Client: The target is glutathione S-transferase Y-2 from Pichia kudriavzevii.

Target sequence: MTFATVYIKPHTPRGDWLASLGQYVGLEIKTVDYKSAEASKFEELFPLKRVPALVTPNGFQLTELIAIVEYIVAKGSKPELSGKTTEERATNTRWLSFFNSDFVQAAGGYFMGPNDEIKQQSLQTMLSLLEYIDKHLSQSKYFTNNTILTADIFAFQIFAMAKQFGVDFTHYPNVERFTGEVSQHPIIKNM

Starting minibinder: MTEKELEEQRQEFLANAQKFIDELEAKGIPPTPELLEKLFDFFSDDFEEYKDVLREFFGKYLNQ

Predicted structure:
Amino acid sequence: MTFATVYIKPHTPRGDWLASLGQYVGLEIKTVDYKSAEASKFEELFPLKRVPALVTPNGFQLTELIAIVEYIVAKGSKPELSGKTTEERATNTRWLSFFNSDFVQAAGGYFMGPNDEIKQQSLQTMLSLLEYIDKHLSQSKYFTNNTILTADIFAFQIFAMAKQFGVDFTHYPNVERFTGEVSQHPIIKNM
Amino acid sequence: MTEKELEEQRQEFLANAQKFIDELEAKGIPPTPELLEKLFDFFSDDFEEYKDVLREFFGKYLNQ
Repeated sequence: MTFATVYIKPHTPRGDWLASLGQYVGLEIKTVDYKSAEASKFEELFPLKRVPALVTPNGFQLTELIAIVEYIVAKGSKPELSGKTTEERATNTRWLSFFNSDFVQAAGGYFMGPNDEIKQQSLQTMLSLLEYIDKHLSQSKYFTNNTILTADIFAFQIFAMAKQFGVDFTHYPNVERFTGEVSQHPIIKNM
Repeated sequence: MTEKELEEQRQEFLANAQKFIDELEAKGIPPTPELLEKLFDFFSDDFEEYKDVLREFFGKYLNQ
């Protein structure tokens, strides 16, 4: 039976993997393109009109990617996917937040900044974050520990999208190693 | 800000958006409607104040 419906923007990092995440943890997640005819109730249920947006059959509603990911993992068969200890869970949540806010803001400002000054500042920030990320991955197999957690799955997709938009990762060998390893995770392979 | 200054800011935004498209082409990354829709869909919520200008700019590529 369907555990939840999640309204998404298809083919983007904040949505595409949520059905695969559900499958991996033993939950049936139905994803619906928020602009499709099947999404006729989306704007009534979620007035801010932002995705991802989760609703369960009994009417529980939840927004924000990080909250939705944590909810799916907590209700599923593999709660350790968010971390085993309080410190690991906090660190995994920190990296989810880092990629969902700090990195996306810098990358977006570089890609779509309103003027040369903001675009150049955003580029410098993004390159500084990539250097920080690469150094971290030189000292840690994945972002939290030696196990792939939800933040690693999200980061993989952020890097894949940035590469698709022209970011050159050849100067970040630990990011390239990380990406190669995470690409083999069942959540990514079964998307 | 004057109406003229707002229009100049808008035109600079459009010029920089075009520059990004040109950079993709220079790197051998074709700016297909599919790729540009992904860019708009992912980043527009993070740049709400520029959403209408972004939609106008990408619209000329999405309506090809």

Consultant: All structures and outcomes here are computed predictions, plausible but not verified by measurement.

Client: The first step is N16S with E23H. What happens?

Consultant: The binder's first helix has N16 against target N115 and D116, and E23 in a salt bridge with target K119. With both replacements, predicted affinity increases, making this the template, the design that further steps build on. S16 hydrogen-bonds to target D116, including its backbone, while H23 grazes target Y110. The new bonds may outweigh the lost salt bridge.

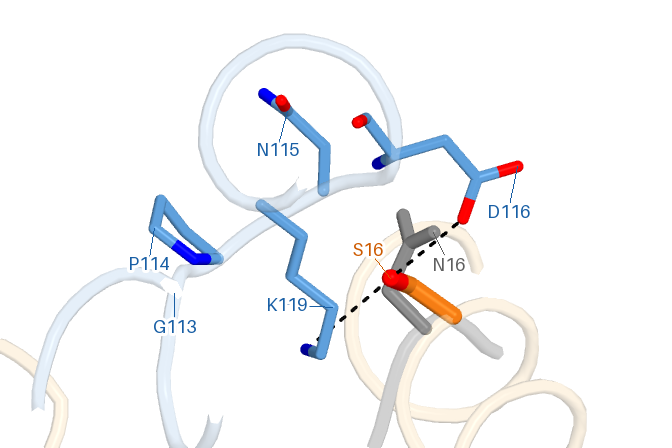
N16S, with the old side chain gray, the new one orange, and target residues including N115 and D116 blue. The close-ups each come from a single predicted structure, whose polar contacts are dashed; some don't hold up in repeat predictions, and the text doesn't count them.

Client: What about L39A and F47Y?

Consultant: L39, in the binder's second helix, touches target F111, M112 and F165; loop residue F47 lies on target G108 and G109. The pair is predicted to be beneficial and is kept. A39 retains only target F165, while Y47 spans target G109, G113, P114 and I118. Binder F20 now reaches target M112, so alanine may make room for its neighbours.

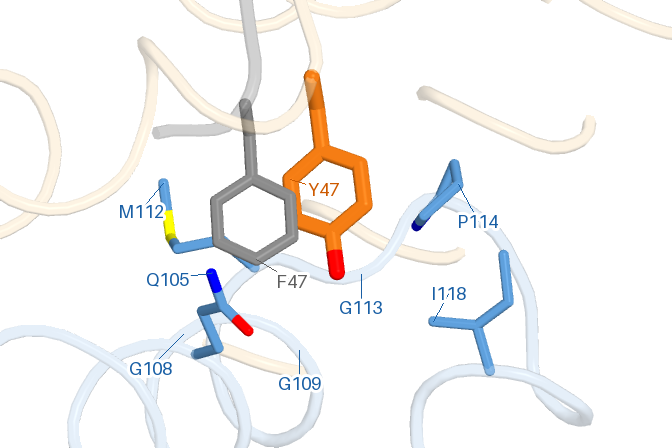
F47Y beside target G109, G113, P114 and I118.

Client: And F13E with D46L?

Consultant: Binder F13 rests on target P114, and D46 only brushes target Q105. Predicted affinity is higher, so both replacements join the template. E13 hardly meets target P114, but L46 settles against target Q105 and G108. Leucine probably suits this helix surface better than a charge, though its contribution is not isolated.

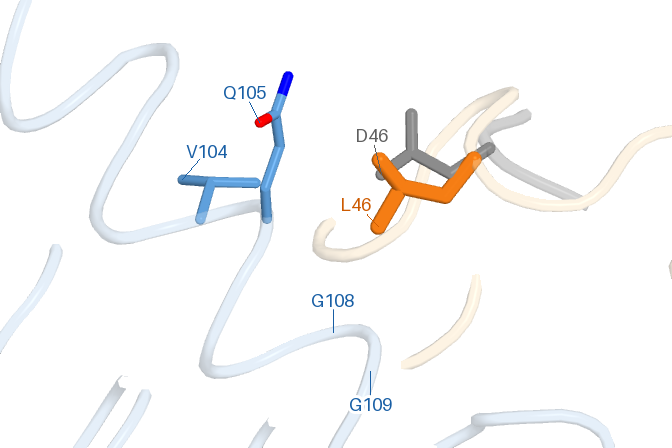
D46L near target Q105 and G108.

Client: How do A39L and L46I fare?

Consultant: Binder A39 contacts target F165, and L46 contacts target Q105 and G108. This is a predicted loss, and the template stands. I46 shifts to target V104; L39 regains target F111 and M112, while binder F20 loses that methionine. Crowding at 39 or a poorer fit of the branched isoleucine could be responsible.

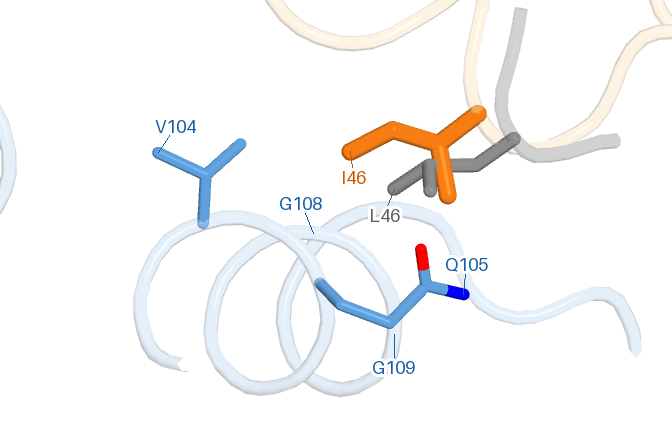
L46I beside target V104, Q105 and G108.

Client: What do L35Q and A39V do?

Consultant: Binder L35 and A39 share target F165, and L35 also meets target Q164. Predicted affinity decreases sharply. The variant cannot be placed reliably, so its contacts are unknown. Added polarity and bulk may disturb the fit around that phenylalanine.

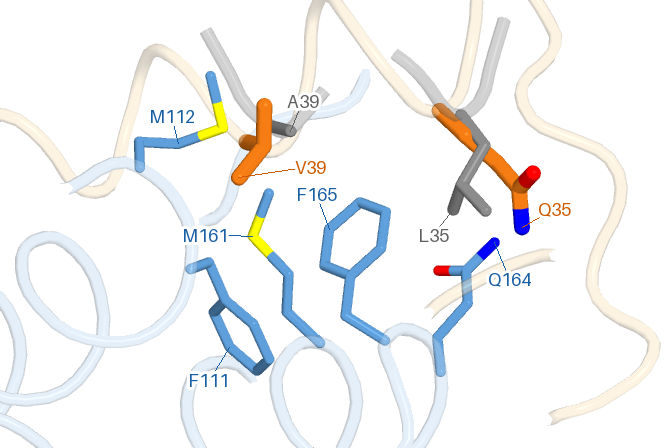
A39V and L35Q with target F111, M112, Q164 and F165.

Client: What about D41N and F43W?

Consultant: In the binder's second helix, D41 touches target K9, and F43 sits among target A107, G108, F111, M112 and F165. The step is predicted to be helpful and becomes the template. W43 keeps those partners, perhaps filling the hydrophobic site more fully. N41 adds a backbone hydrogen bond to target K9, and binder I29 reaches target F165.

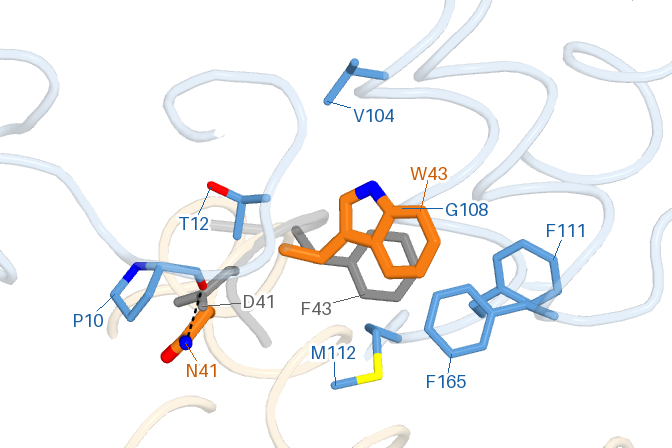
F43W and D41N among target T12, G108, F111, M112 and F165.

Client: And L35N with W43F?

Consultant: Binder L35 covers target Q164 and F165, and W43 occupies that hydrophobic site. Predicted affinity is much lower. N35 scarcely reaches target F165, and F43 lacks tryptophan's contacts with target A107 and G108. Both replacements probably bury less nonpolar surface.

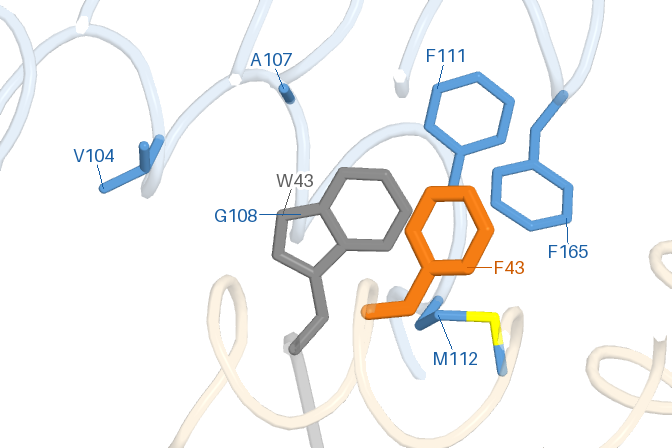
W43F beside target A107, G108, F111, M112 and F165.

Client: Suppose L35N comes with N41D instead?

Consultant: Binder L35 again starts on target Q164 and F165, while N41 bonds through its backbone to target K9. The result is a large predicted loss. N35 has no stable partner, and D41 loses that bond despite gaining a salt bridge to target K35. Losing the leucine is a plausible cause shared with the previous step.

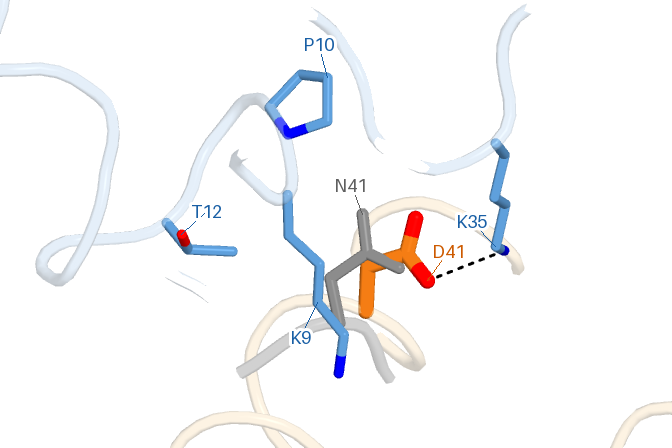
N41D near target K9 and K35.

Client: How about K38R and Y50R?

Consultant: Binder K38 touches target H11 and M161 and hydrogen-bonds to target Q164. Y50, in the third helix, lies along target M112, G113 and P114. The pair is predicted to be deleterious. R38 preserves lysine's contacts, whereas R50 bonds to the backbone of target M112 and stays packed only against P114. That stretch may prefer an aromatic face.

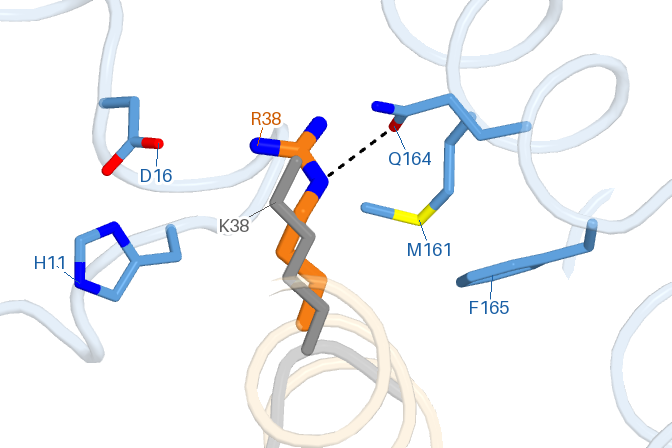
K38R beside target H11, M161 and Q164.

Client: What follows from K27V and I29Y?

Consultant: Binder K27 grazes target G166, and loop residue I29 leans on target F165. Predicted affinity decreases greatly. Both new side chains rest on target G166, and binder H23 loses target Y110. Contact with glycine is probably a poor substitute for contact with a phenylalanine ring.

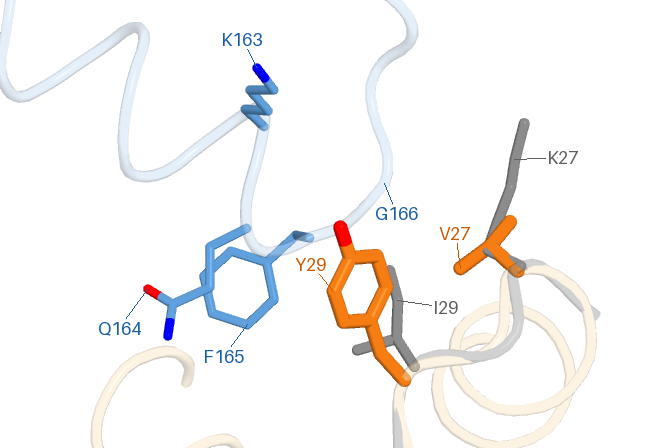
I29Y and K27V near target F165 and G166.

Client: And L24K with K51Y?

Consultant: L24, in the binder's first helix, touches target F165; K51, in the third, sits near the similarly charged target K9. The step is predicted to be very harmful, and no dependable bound arrangement emerges. Putting a charge into the hydrophobic cluster may cost more than relieving the repulsion gains.

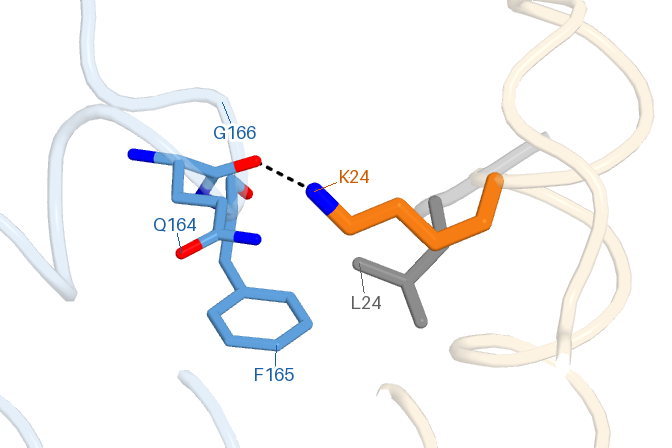
L24K with target Q164, F165 and G166.

Client: What about K27Q and Y50K?

Consultant: Binder K27 skims target G166, and Y50 covers target M112 through P114. Predicted affinity is far lower. Q27 remains peripheral, while K50 bonds to the backbone of target M112 without tyrosine's packing. Binder E12 and S16 also lose contacts along that loop. As with arginine, a hydrogen bond seems not to compensate for the ring.

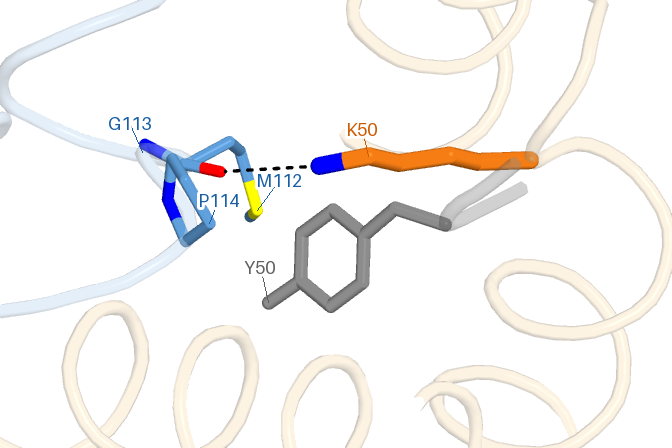
Y50K beside target M112, G113 and P114.

Client: How do L35T and N41Y compare with the template?

Consultant: Binder L35 meets target Q164 and F165, and N41 meets target K9. The combination is predicted to be neutral and is not adopted. T35 keeps target F165, while Y41 spreads over target K9, T12 and Y34. Threonine's methyl group may preserve enough packing, or tyrosine may offset a loss.

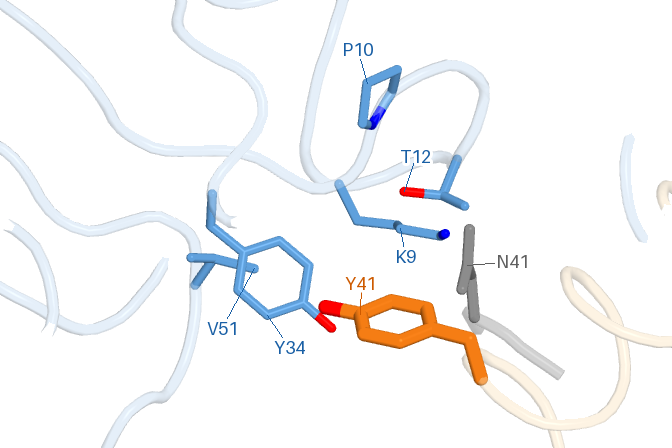
N41Y near target K9, T12 and Y34.

Client: What do E12A and K27D change?

Consultant: In the binder's first helix, E12 touches target N115, and K27 brushes target G166. A large predicted loss follows. A12 just reaches target P114, and D27 stays marginal. Binder S16 loses its bond to target N115, and H23 leaves target Y110 and F111. The helix may shift, but these contacts do not clearly explain so large an effect.

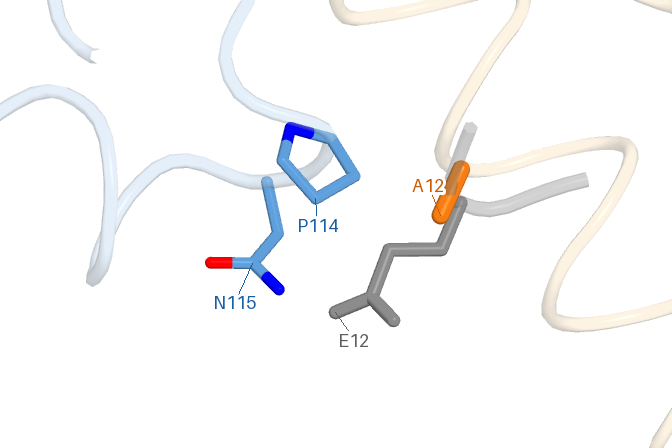
E12A beside target P114 and N115.

Client: And A39E with L54G?

Consultant: Binder A39 faces target F165, and L54, in the third helix, touches target M112. This is predicted to be strongly deleterious, with no trustworthy placement of the binder. Glutamate would probably bury a charge, while glycine removes packing and may destabilize the helix.

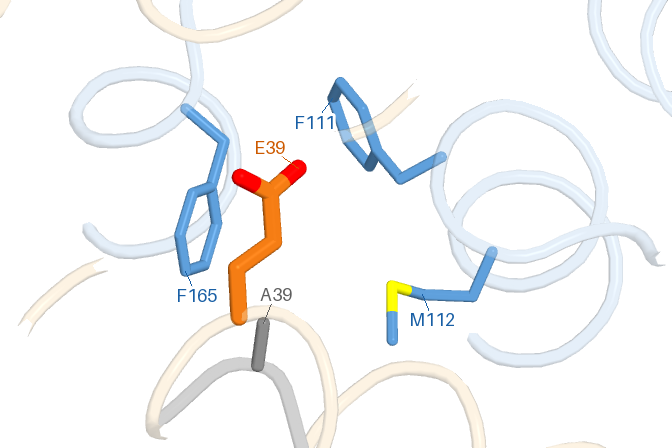
A39E laid onto the earlier design's pose, beside target F111, M112 and F165.

Client: What about L35P and F58W?

Consultant: Binder L35 lies against target Q164 and F165, and F58 against target M112. Predicted affinity decreases steeply. W58 retains its partner, but P35 makes only glancing contact with target F165. Proline may also distort the second helix, where N41 loses its bond to target K9.

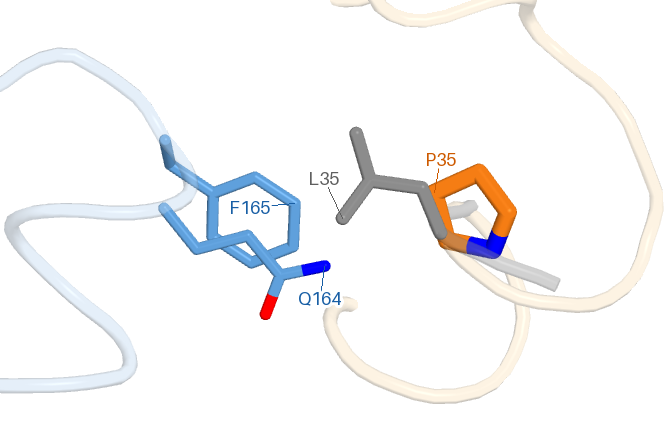
L35P near target Q164 and F165.

Client: How does A39L fare with N41D?

Consultant: Binder A39 touches target F165, and N41 both packs against and bonds to target K9. Predicted affinity is much lower. L39 adds target F111 and M112, but binder H23 loses target Y110 and F111, and I29 loses target F165. D41 keeps only the backbone bond. Leucine may again displace its neighbours, though aspartate could contribute.

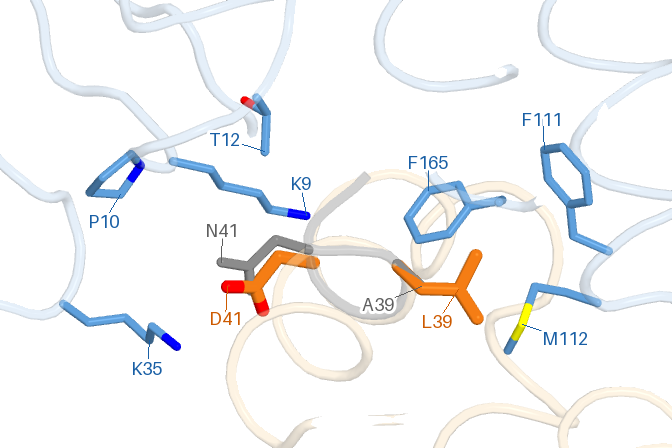
N41D and A39L with target K9, F111, M112 and F165.

Client: Which design comes out best overall?

Consultant: The template carrying F13E, N16S, E23H, L39A, D41N, F43W, D46L and F47Y. Its predicted affinity is far higher than the starting design's, and its interface is modelled with confidence.

Final sequence: MTEKELEEQRQEELASAQKFIDHLEAKGIPPTPELLEKAFNFWSDLYEEYKDVLREFFGKYLNQ

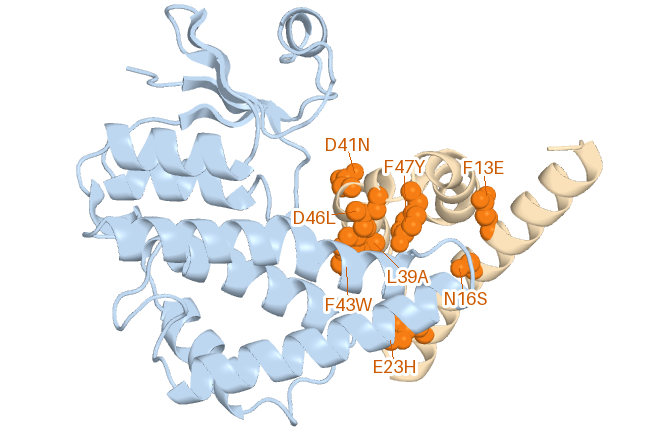
The final complex, with the target pale blue, the binder pale orange, and side chains that differ from the start as orange spheres.

Client: What does this target want from a binder?

Consultant: The predictions favor hydrophobic coverage of target F111, M112 and F165, supplied by binder F20, L24, I29, L35, W43, L54 and F58, with a small alanine at 39. Binder F42, never varied, fills a neighbouring site including target P13, V104 and M161.

They also favor leucine at binder position 46, tyrosines at 47 and 50 along the target loop around P114, serine at 16 for hydrogen bonds to that loop's backbone, and an uncharged residue at 41. Binder K19 and D45 supply salt bridges to target D116 and K9, respectively.

Because replacements come in pairs, individual preferences remain inferences. Still, the predictions argue against bulk or charge at binder position 39, positive charges at 24 or 50, and amides or proline at 35, where threonine is tolerated alongside Y41. Every step replacing binder K27 also brings a large predicted loss, although its slight contact does not explain why.